User: How can a nanobody cover exposed hydrophobic side chains when acidic and basic ones lie among them? That is the problem at this site on bacteriophage lambda head decoration protein D, from Brevibacillus.

Target: MLTQDRNTKQMATADRLILPIAANTVIYQGGLVAINAAGEAVPAAATAGLKVAGRAEAHVDNRYSGTGENSIAVGRGIFLYRNSTANPVTAAQLLEDCFVEDDETVRVSTAGTNIRAGKVISLDAKGVWVEIR

Starting nanobody: QVQLVESGGGLVQAGGSLRLSCAASGLTSSIFLVGWFRQAPGKEREFVAAILKDGSTLYADSVKGRFTISRDNSKNTQYLQMNSLKPEDTAVYYCAAVTIRYGGRPTADTYWGQGTQVTVSS

The predicted pose of the binder on its target:
Amino acid sequence: MLTQDRNTKQMATADRLILPIAANTVIYQGGLVAINAAGEAVPAAATAGLKVAGRAEAHVDNRYSGTGENSIAVGRGIFLYRNSTANPVTAAQLLEDCFVEDDETVRVSTAGTNIRAGKVISLDAKGVWVEIR
Amino acid sequence: QVQLVESGGGLVQAGGSLRLSCAASGLTSSIFLVGWFRQAPGKEREFVAAILKDGSTLYADSVKGRFTISRDNSKNTQYLQMNSLKPEDTAVYYCAAVTIRYGGRPTADTYWGQGTQVTVSS
């Protein structure tokens, strides 16, 4: 039981994640990042088992190292990604989920593998504003 | 805190018109999107129309050319003008607003009104 004030320390902010990068992997700054089953960061793709984590805050090249020395900071928030040409997000998806096409592009759901990218907050001519929490 | 109040619903014959209003209070300067959604009995809520922050408008395909969304910034009120109404437009119409909080991670907050009934008879 406390009898005086406590300087309770906190860890780094909850708005960013630090993730180990998978072996033989390059992550580009601004790219959409997912976590694989091993808990490692990879570029987001329409691949079963991936879970989107956020936007890459830096360019990190892990092609020639399999060590935890290579980690990526991933930001969460609201970001502008490209809209798919083949399977575009439309106004019908406002305030609904959109899905990963690749590490720079989001789409609507398809018959294949659908990996959630985030919530569609808005659309414009440059792409889709996606909230990633 | 944001509060949205809809008005202007009612019963109208097919081919008629109604004008819905949505008055917002407790607004912050961070209003990102305002719009309308509707839900018919036994169906999921669906998008109808929206005004984006930059003033551009979006419409569901089913209402394009018949519905017009507008905003009066001096009154913090948005309007949905519904023309050439069809029985298929019968639903509860909900006003929505999206705000963005900036402080740490940007976060979108969505607010909903209580809804107003629109009934279009044949």

Model: The site mixes target Ile78, Leu94, Leu95 and Ile121 with the charged Asp15, Arg76, Lys119, Glu131 and Arg133. All structures and outcomes here are computed predictions about the interface, not measurements. Every swap is in the binder, and each mutant is compared with the baseline, the best design so far. Numbering runs sequentially along each chain, without an antibody scheme.

User: What about leucine 58 to tyrosine with threonine 107 to serine?

Model: In CDR2, Leu58 rests on target Ala91; in CDR3, Thr107 grazes target Ile78, Glu131 and Arg133. The mutant is predicted to be neutral, so the baseline stays. Tyr58 keeps its contact and adds target Leu123 without evident gain, while Ser107, another small hydroxyl side chain, sits much as threonine does.

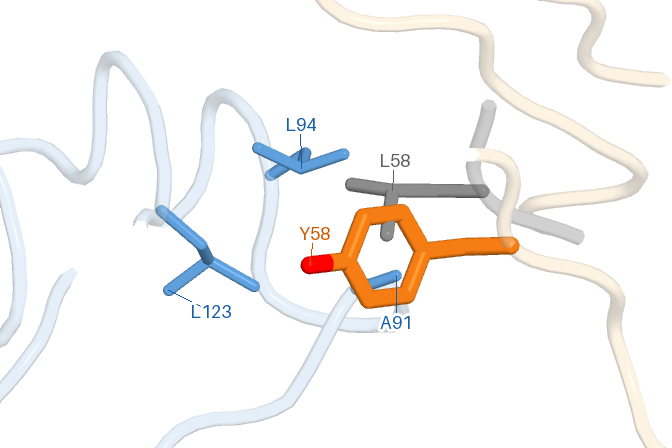
Leucine 58 to tyrosine, with the old side chain gray, the new one orange, and target Ala91, Leu94 and Leu123 blue. In every panel, a dashed line is a polar contact in that particular model; the discussion ignores those that don't recur across predictions.

User: And leucine 52 to isoleucine with valine 98 to serine?

Model: Leu52 in CDR2 brushes target Ser122 and Leu123, and Val98 in CDR3 packs against target Leu95. This pair is predicted to be strongly deleterious and is dropped. No reliable binding arrangement emerges. Serine may leave a hydrophobic contact unfilled, though isoleucine's different branching could also matter.

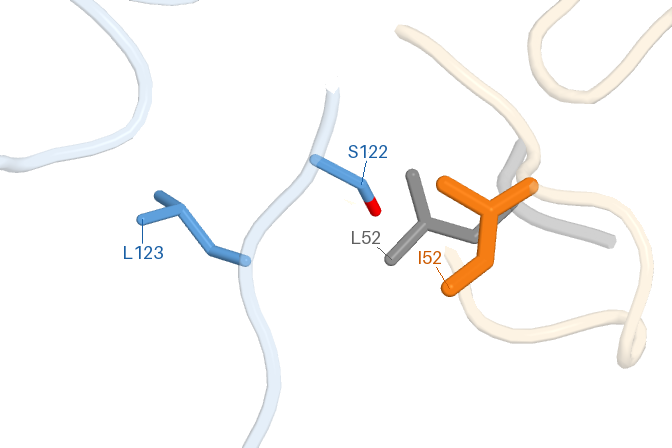
Leucine 52 to isoleucine, overlaid on the baseline pose beside target Ser122 and Leu123.

User: How do glycine 104 to leucine and threonine 110 to tyrosine fare?

Model: Both lie in CDR3, where Gly104 skims target Asp15 and Thr110 hydrogen-bonds to target Lys119. They are predicted to be severely deleterious, and neither is kept. The nanobody has no dependable placement, perhaps because the loop cannot accommodate one or both larger side chains.

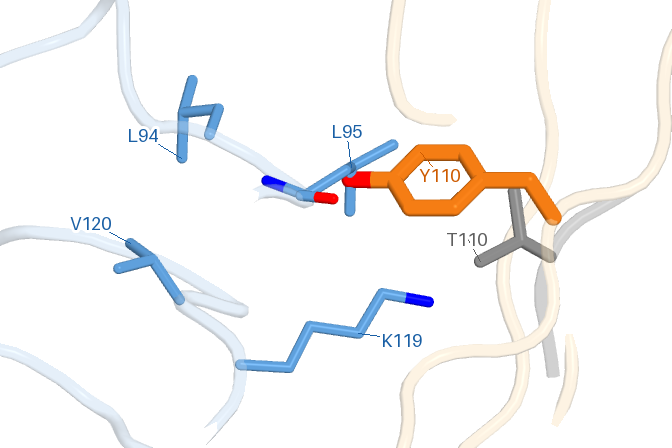
Threonine 110 to tyrosine, overlaid on the baseline pose near target Leu94, Leu95, Lys119 and Val120.

User: What of glycine 104 to threonine with arginine 105 to asparagine?

Model: Gly104 lightly touches target Asp15. Its CDR3 neighbor Arg105 lies against that aspartate, but also near the positive charge of target Arg76. The predicted effect is neutral, leaving the baseline unchanged. Thr104 makes no steady contact, while Asn105 meets target Asp15 and Arg76. Removing the charge repulsion seems insufficient, unless the threonine offsets a gain.

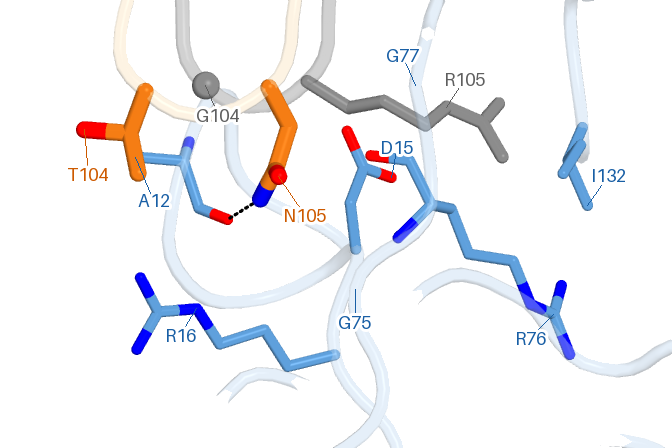
Glycine 104 to threonine and arginine 105 to asparagine, with target residues including Asp15 and Arg76.

User: What about arginine 105 to tyrosine with threonine 110 to isoleucine?

Model: Arg105 sits by target Asp15 and Arg76, and Thr110 bonds to target Lys119. This mutant is predicted to be beneficial and becomes the baseline. Tyr105 packs against target Asp15 and Arg76, while Ile110 trades the hydrogen bond for packing against target Leu95 and Lys119. An uncharged ring may suit the mixed charges by offering a broad surface without repulsion, but either swap could be responsible.

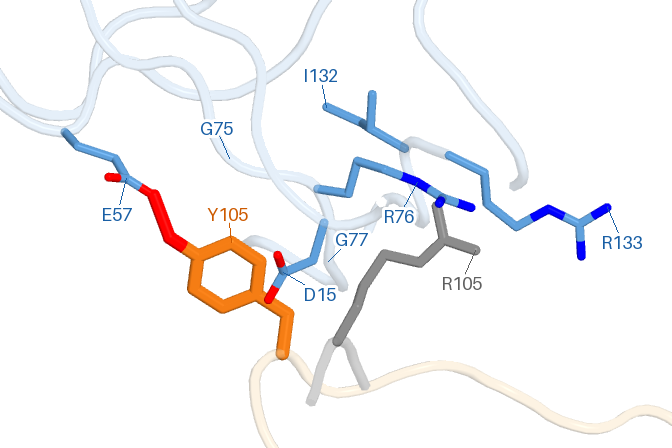
Arginine 105 to tyrosine, with target residues including Asp15, Arg76, Gly77 and Arg133.

User: And leucine 33 to arginine with glycine 104 to tryptophan?

Model: Leu33 in CDR1 leans on target Leu94, and Gly104 just reaches target Asp15. The prediction is strongly deleterious, so both swaps are discarded. There is no trustworthy complex to inspect. A charge against leucine could be costly, as could a bulky ring replacing flexible glycine.

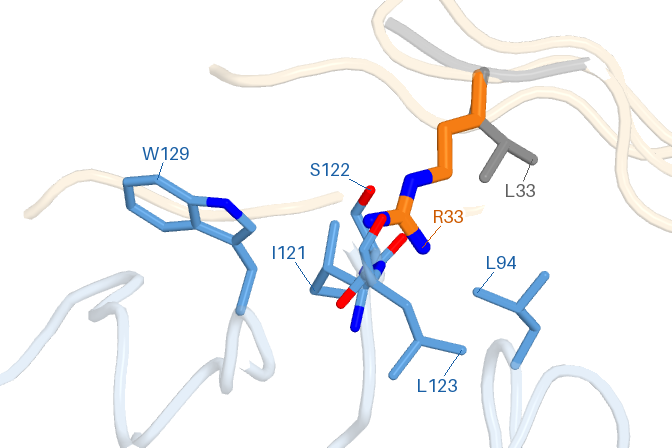
Leucine 33 to arginine, overlaid on the baseline pose near target Leu94, Ile121, Ser122, Leu123 and Trp129.

User: What happens with leucine 33 to alanine and leucine 52 to threonine?

Model: Leu33 covers target Leu94, while Leu52 grazes target Ser122 and Leu123. Shrinking both is predicted to be highly deleterious, and the baseline holds. The binding geometry becomes uncertain. The leucines may supply needed hydrophobic surface or help shape their loops.

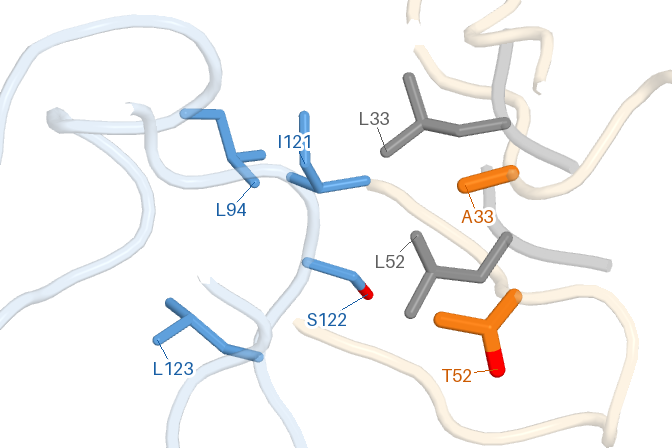
Leucine 33 to alanine and leucine 52 to threonine, with target Leu94, Ile121, Ser122 and Leu123.

User: How about phenylalanine 32 to tyrosine with threonine 107 to asparagine?

Model: Phe32 in CDR1 lies on target Ile121 and Ser122, and Thr107 brushes target Ile78 and Glu131. The pair is predicted to be deleterious and is not kept. Tyr32 has no steady contact, while Asn107 meets target Arg133. Binder Leu33 and Val98 lose target Leu94 and Leu95 respectively, although binder Val34 picks up the latter. The added hydroxyl may fit poorly and shift the interface, or the asparagine may pull it aside.

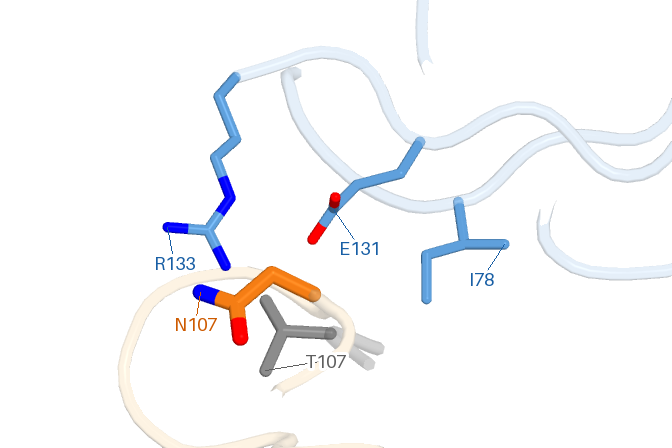
Threonine 107 to asparagine, with target Ile78, Glu131 and Arg133.

User: And alanine 96 to phenylalanine with alanine 108 to arginine?

Model: Within CDR3, Ala96 has no lasting target contact, whereas Ala108 nestles against target Ile121 and makes a backbone hydrogen bond to target Glu131. These swaps are predicted to be severely deleterious and are set aside. No convincing pose results. Arginine may crowd the close approach that bond needs, and phenylalanine could disturb the nanobody's own packing.

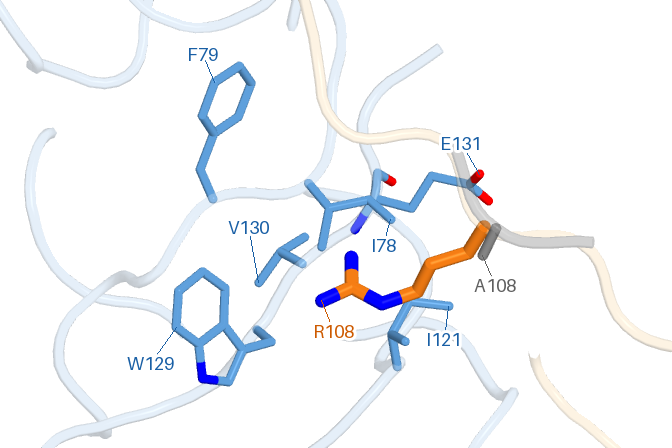
Alanine 108 to arginine, overlaid on the baseline pose with target residues including Ile78, Ile121 and Glu131.

User: What about tyrosine 105 to glutamine with threonine 107 to tryptophan?

Model: Tyr105 rests against target Asp15 and Arg76, while Thr107 skims target Ile78 and Glu131. A strongly deleterious effect is predicted, so the baseline stands. The mutant cannot be placed reliably, possibly because it loses a useful ring at one position and gains an obstructive one nearby.

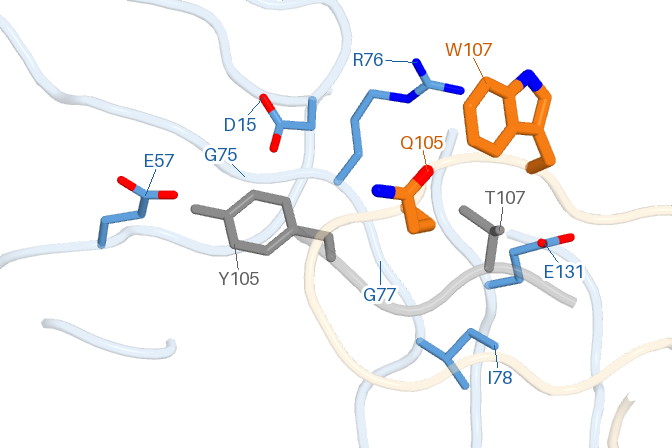
Tyrosine 105 to glutamine and threonine 107 to tryptophan, overlaid on the baseline pose with target residues including Asp15, Arg76, Ile78 and Glu131.

User: How do alanine 50 to isoleucine and threonine 107 to aspartate fare?

Model: Both original contacts are faint: Ala50 in CDR2 with target Leu94, and Thr107 with target Ile78 and Glu131. The mutant is predicted to be highly deleterious and is dropped. Its placement is unresolved, but aspartate might repel target Glu131, and isoleucine might overfill a small space.

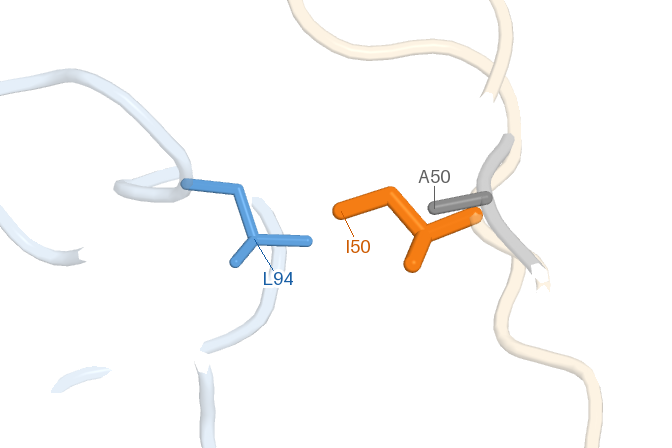
Alanine 50 to isoleucine, overlaid on the baseline pose beside target Leu94.

User: And proline 106 to tyrosine with isoleucine 110 to threonine?

Model: Pro106 in CDR3 sits on target Ile78, and Ile110 on target Leu95 and Lys119. Together the swaps are predicted to be beneficial, and both enter the baseline. Tyr106 keeps target Ile78, Thr110 regains its hydrogen bond to target Lys119, and binder Tyr105 adds target Gly77. Replacing rigid proline with a broad ring may let the loop settle better, though its share of the gain is not isolated.

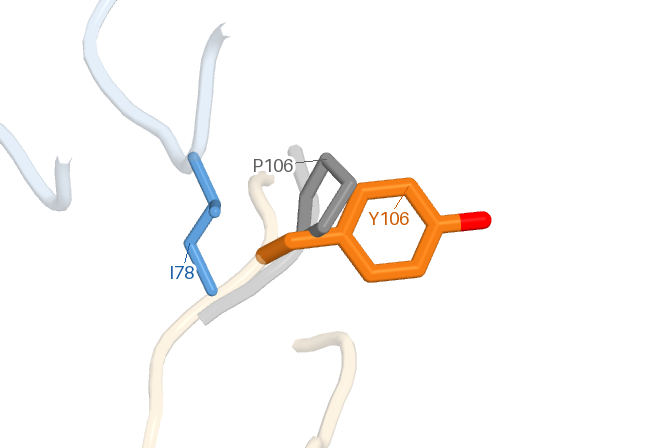
Proline 106 to tyrosine, beside target Ile78.

User: What of serine 30 to arginine with tyrosine 59 to lysine?

Model: Neither Ser30 in CDR1 nor Tyr59 in CDR2 steadily touches the target. The pair is predicted to be beneficial and is carried forward. Arg30 still lacks a steady contact, Lys59 only grazes target Ala91, and binder Trp112 loses target Leu95. These contacts do not explain the gain.

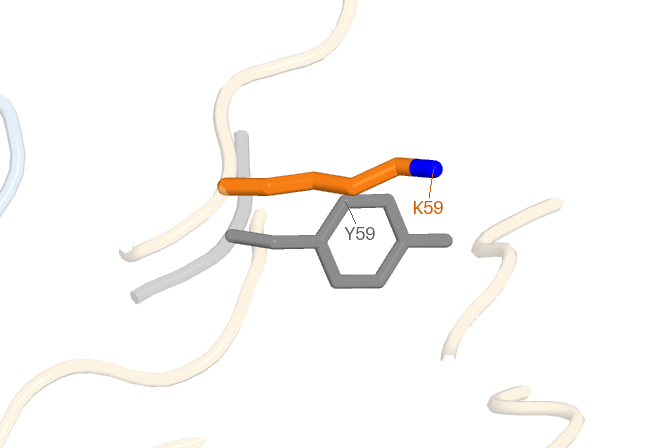
Tyrosine 59 to lysine, with no target residue close enough to draw.

User: How about aspartate 54 to serine with threonine 110 to isoleucine?

Model: Asp54 in CDR2 has no stable target contact, and Thr110 now only brushes target Leu95 and Lys119. This mutant is predicted to be neutral and is not adopted. Ser54 gains no contact, while Ile110 packs against both those target residues. That suggests threonine and isoleucine are roughly interchangeable here.

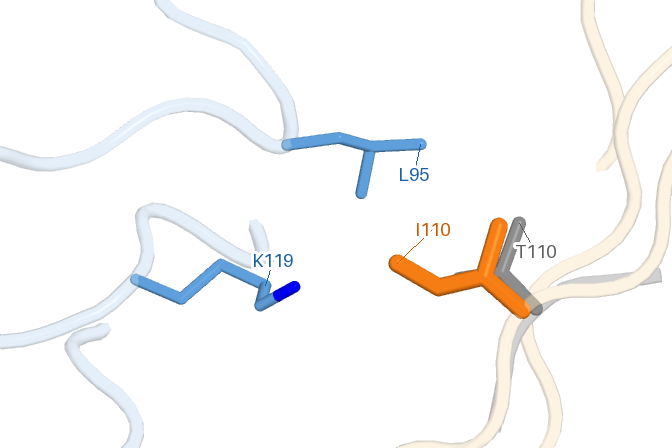
Threonine 110 to isoleucine, with target Leu95 and Lys119.

User: And leucine 33 to tyrosine with tyrosine 106 to leucine?

Model: Leu33 contacts target Leu94, and Tyr106 contacts target Ile78. The exchange is predicted to be strongly deleterious, so the baseline remains. No credible arrangement emerges. Both new side chains can make hydrophobic contacts, so shape probably matters at one or both positions.

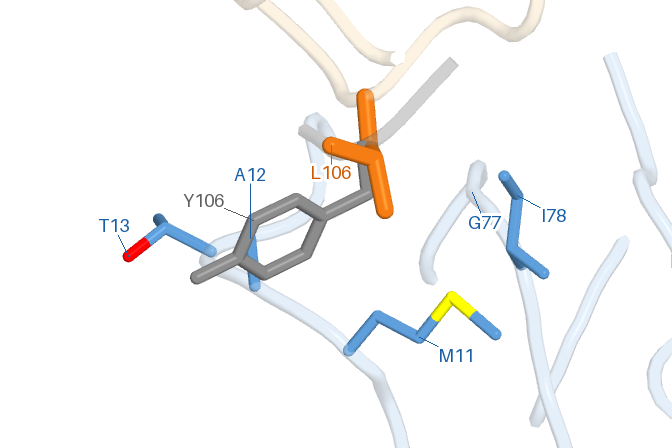
Tyrosine 106 to leucine, with target Met11, Ala12, Thr13, Gly77 and Ile78.

User: Which design comes out best overall?

Model: It is the current baseline: QVQLVESGGGLVQAGGSLRLSCAASGLTSRIFLVGWFRQAPGKEREFVAAILKDGSTLKADSVKGRFTISRDNSKNTQYLQMNSLKPEDTAVYYCAAVTIRYGGYYTADTYWGQGTQVTVSS

It carries serine 30 to arginine, tyrosine 59 to lysine, arginine 105 to tyrosine and proline 106 to tyrosine. The combination is predicted to be strongly beneficial relative to the start, with moderate confidence in the modelled interface.

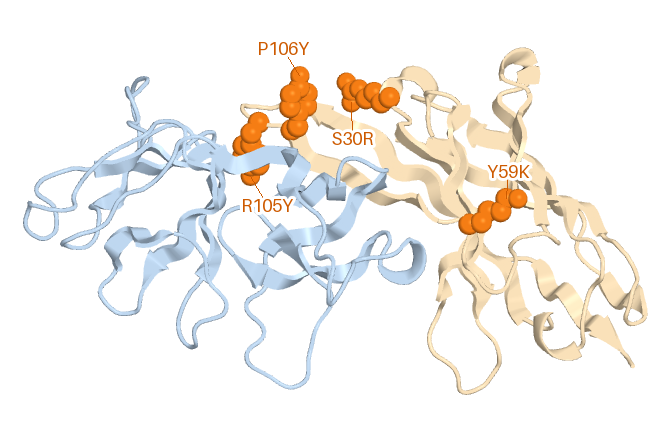
The final complex, with the target pale blue, the binder pale orange and side chains that differ from the start as orange spheres.

User: What does this target want from a binder?

Model: The predictions favor well-fitted hydrophobic cover. Binder Leu33, Leu58 and framework Phe47 meet target Leu94; binder Val98 and framework Phe37 meet target Leu95; and binder Phe32 meets target Ile121. In CDR3, they favor Ile100 and Tyr106 on target Ile78, an uncharged aromatic at 105 against target Asp15, Arg76, Gly77 and Arg133, and small Ala108, with backbone hydrogen bonds to target Glu131 and Arg133. Binder position 107 tolerates threonine or serine, and 110 threonine or isoleucine.

Because the swaps come in pairs, individual blame is uncertain. Still, the predictions disfavor replacing binder Leu33 or Leu52, adding polarity at 32 or 98, placing an acid at 107, and putting bulky side chains at 50, 96, 104, 107 or 108.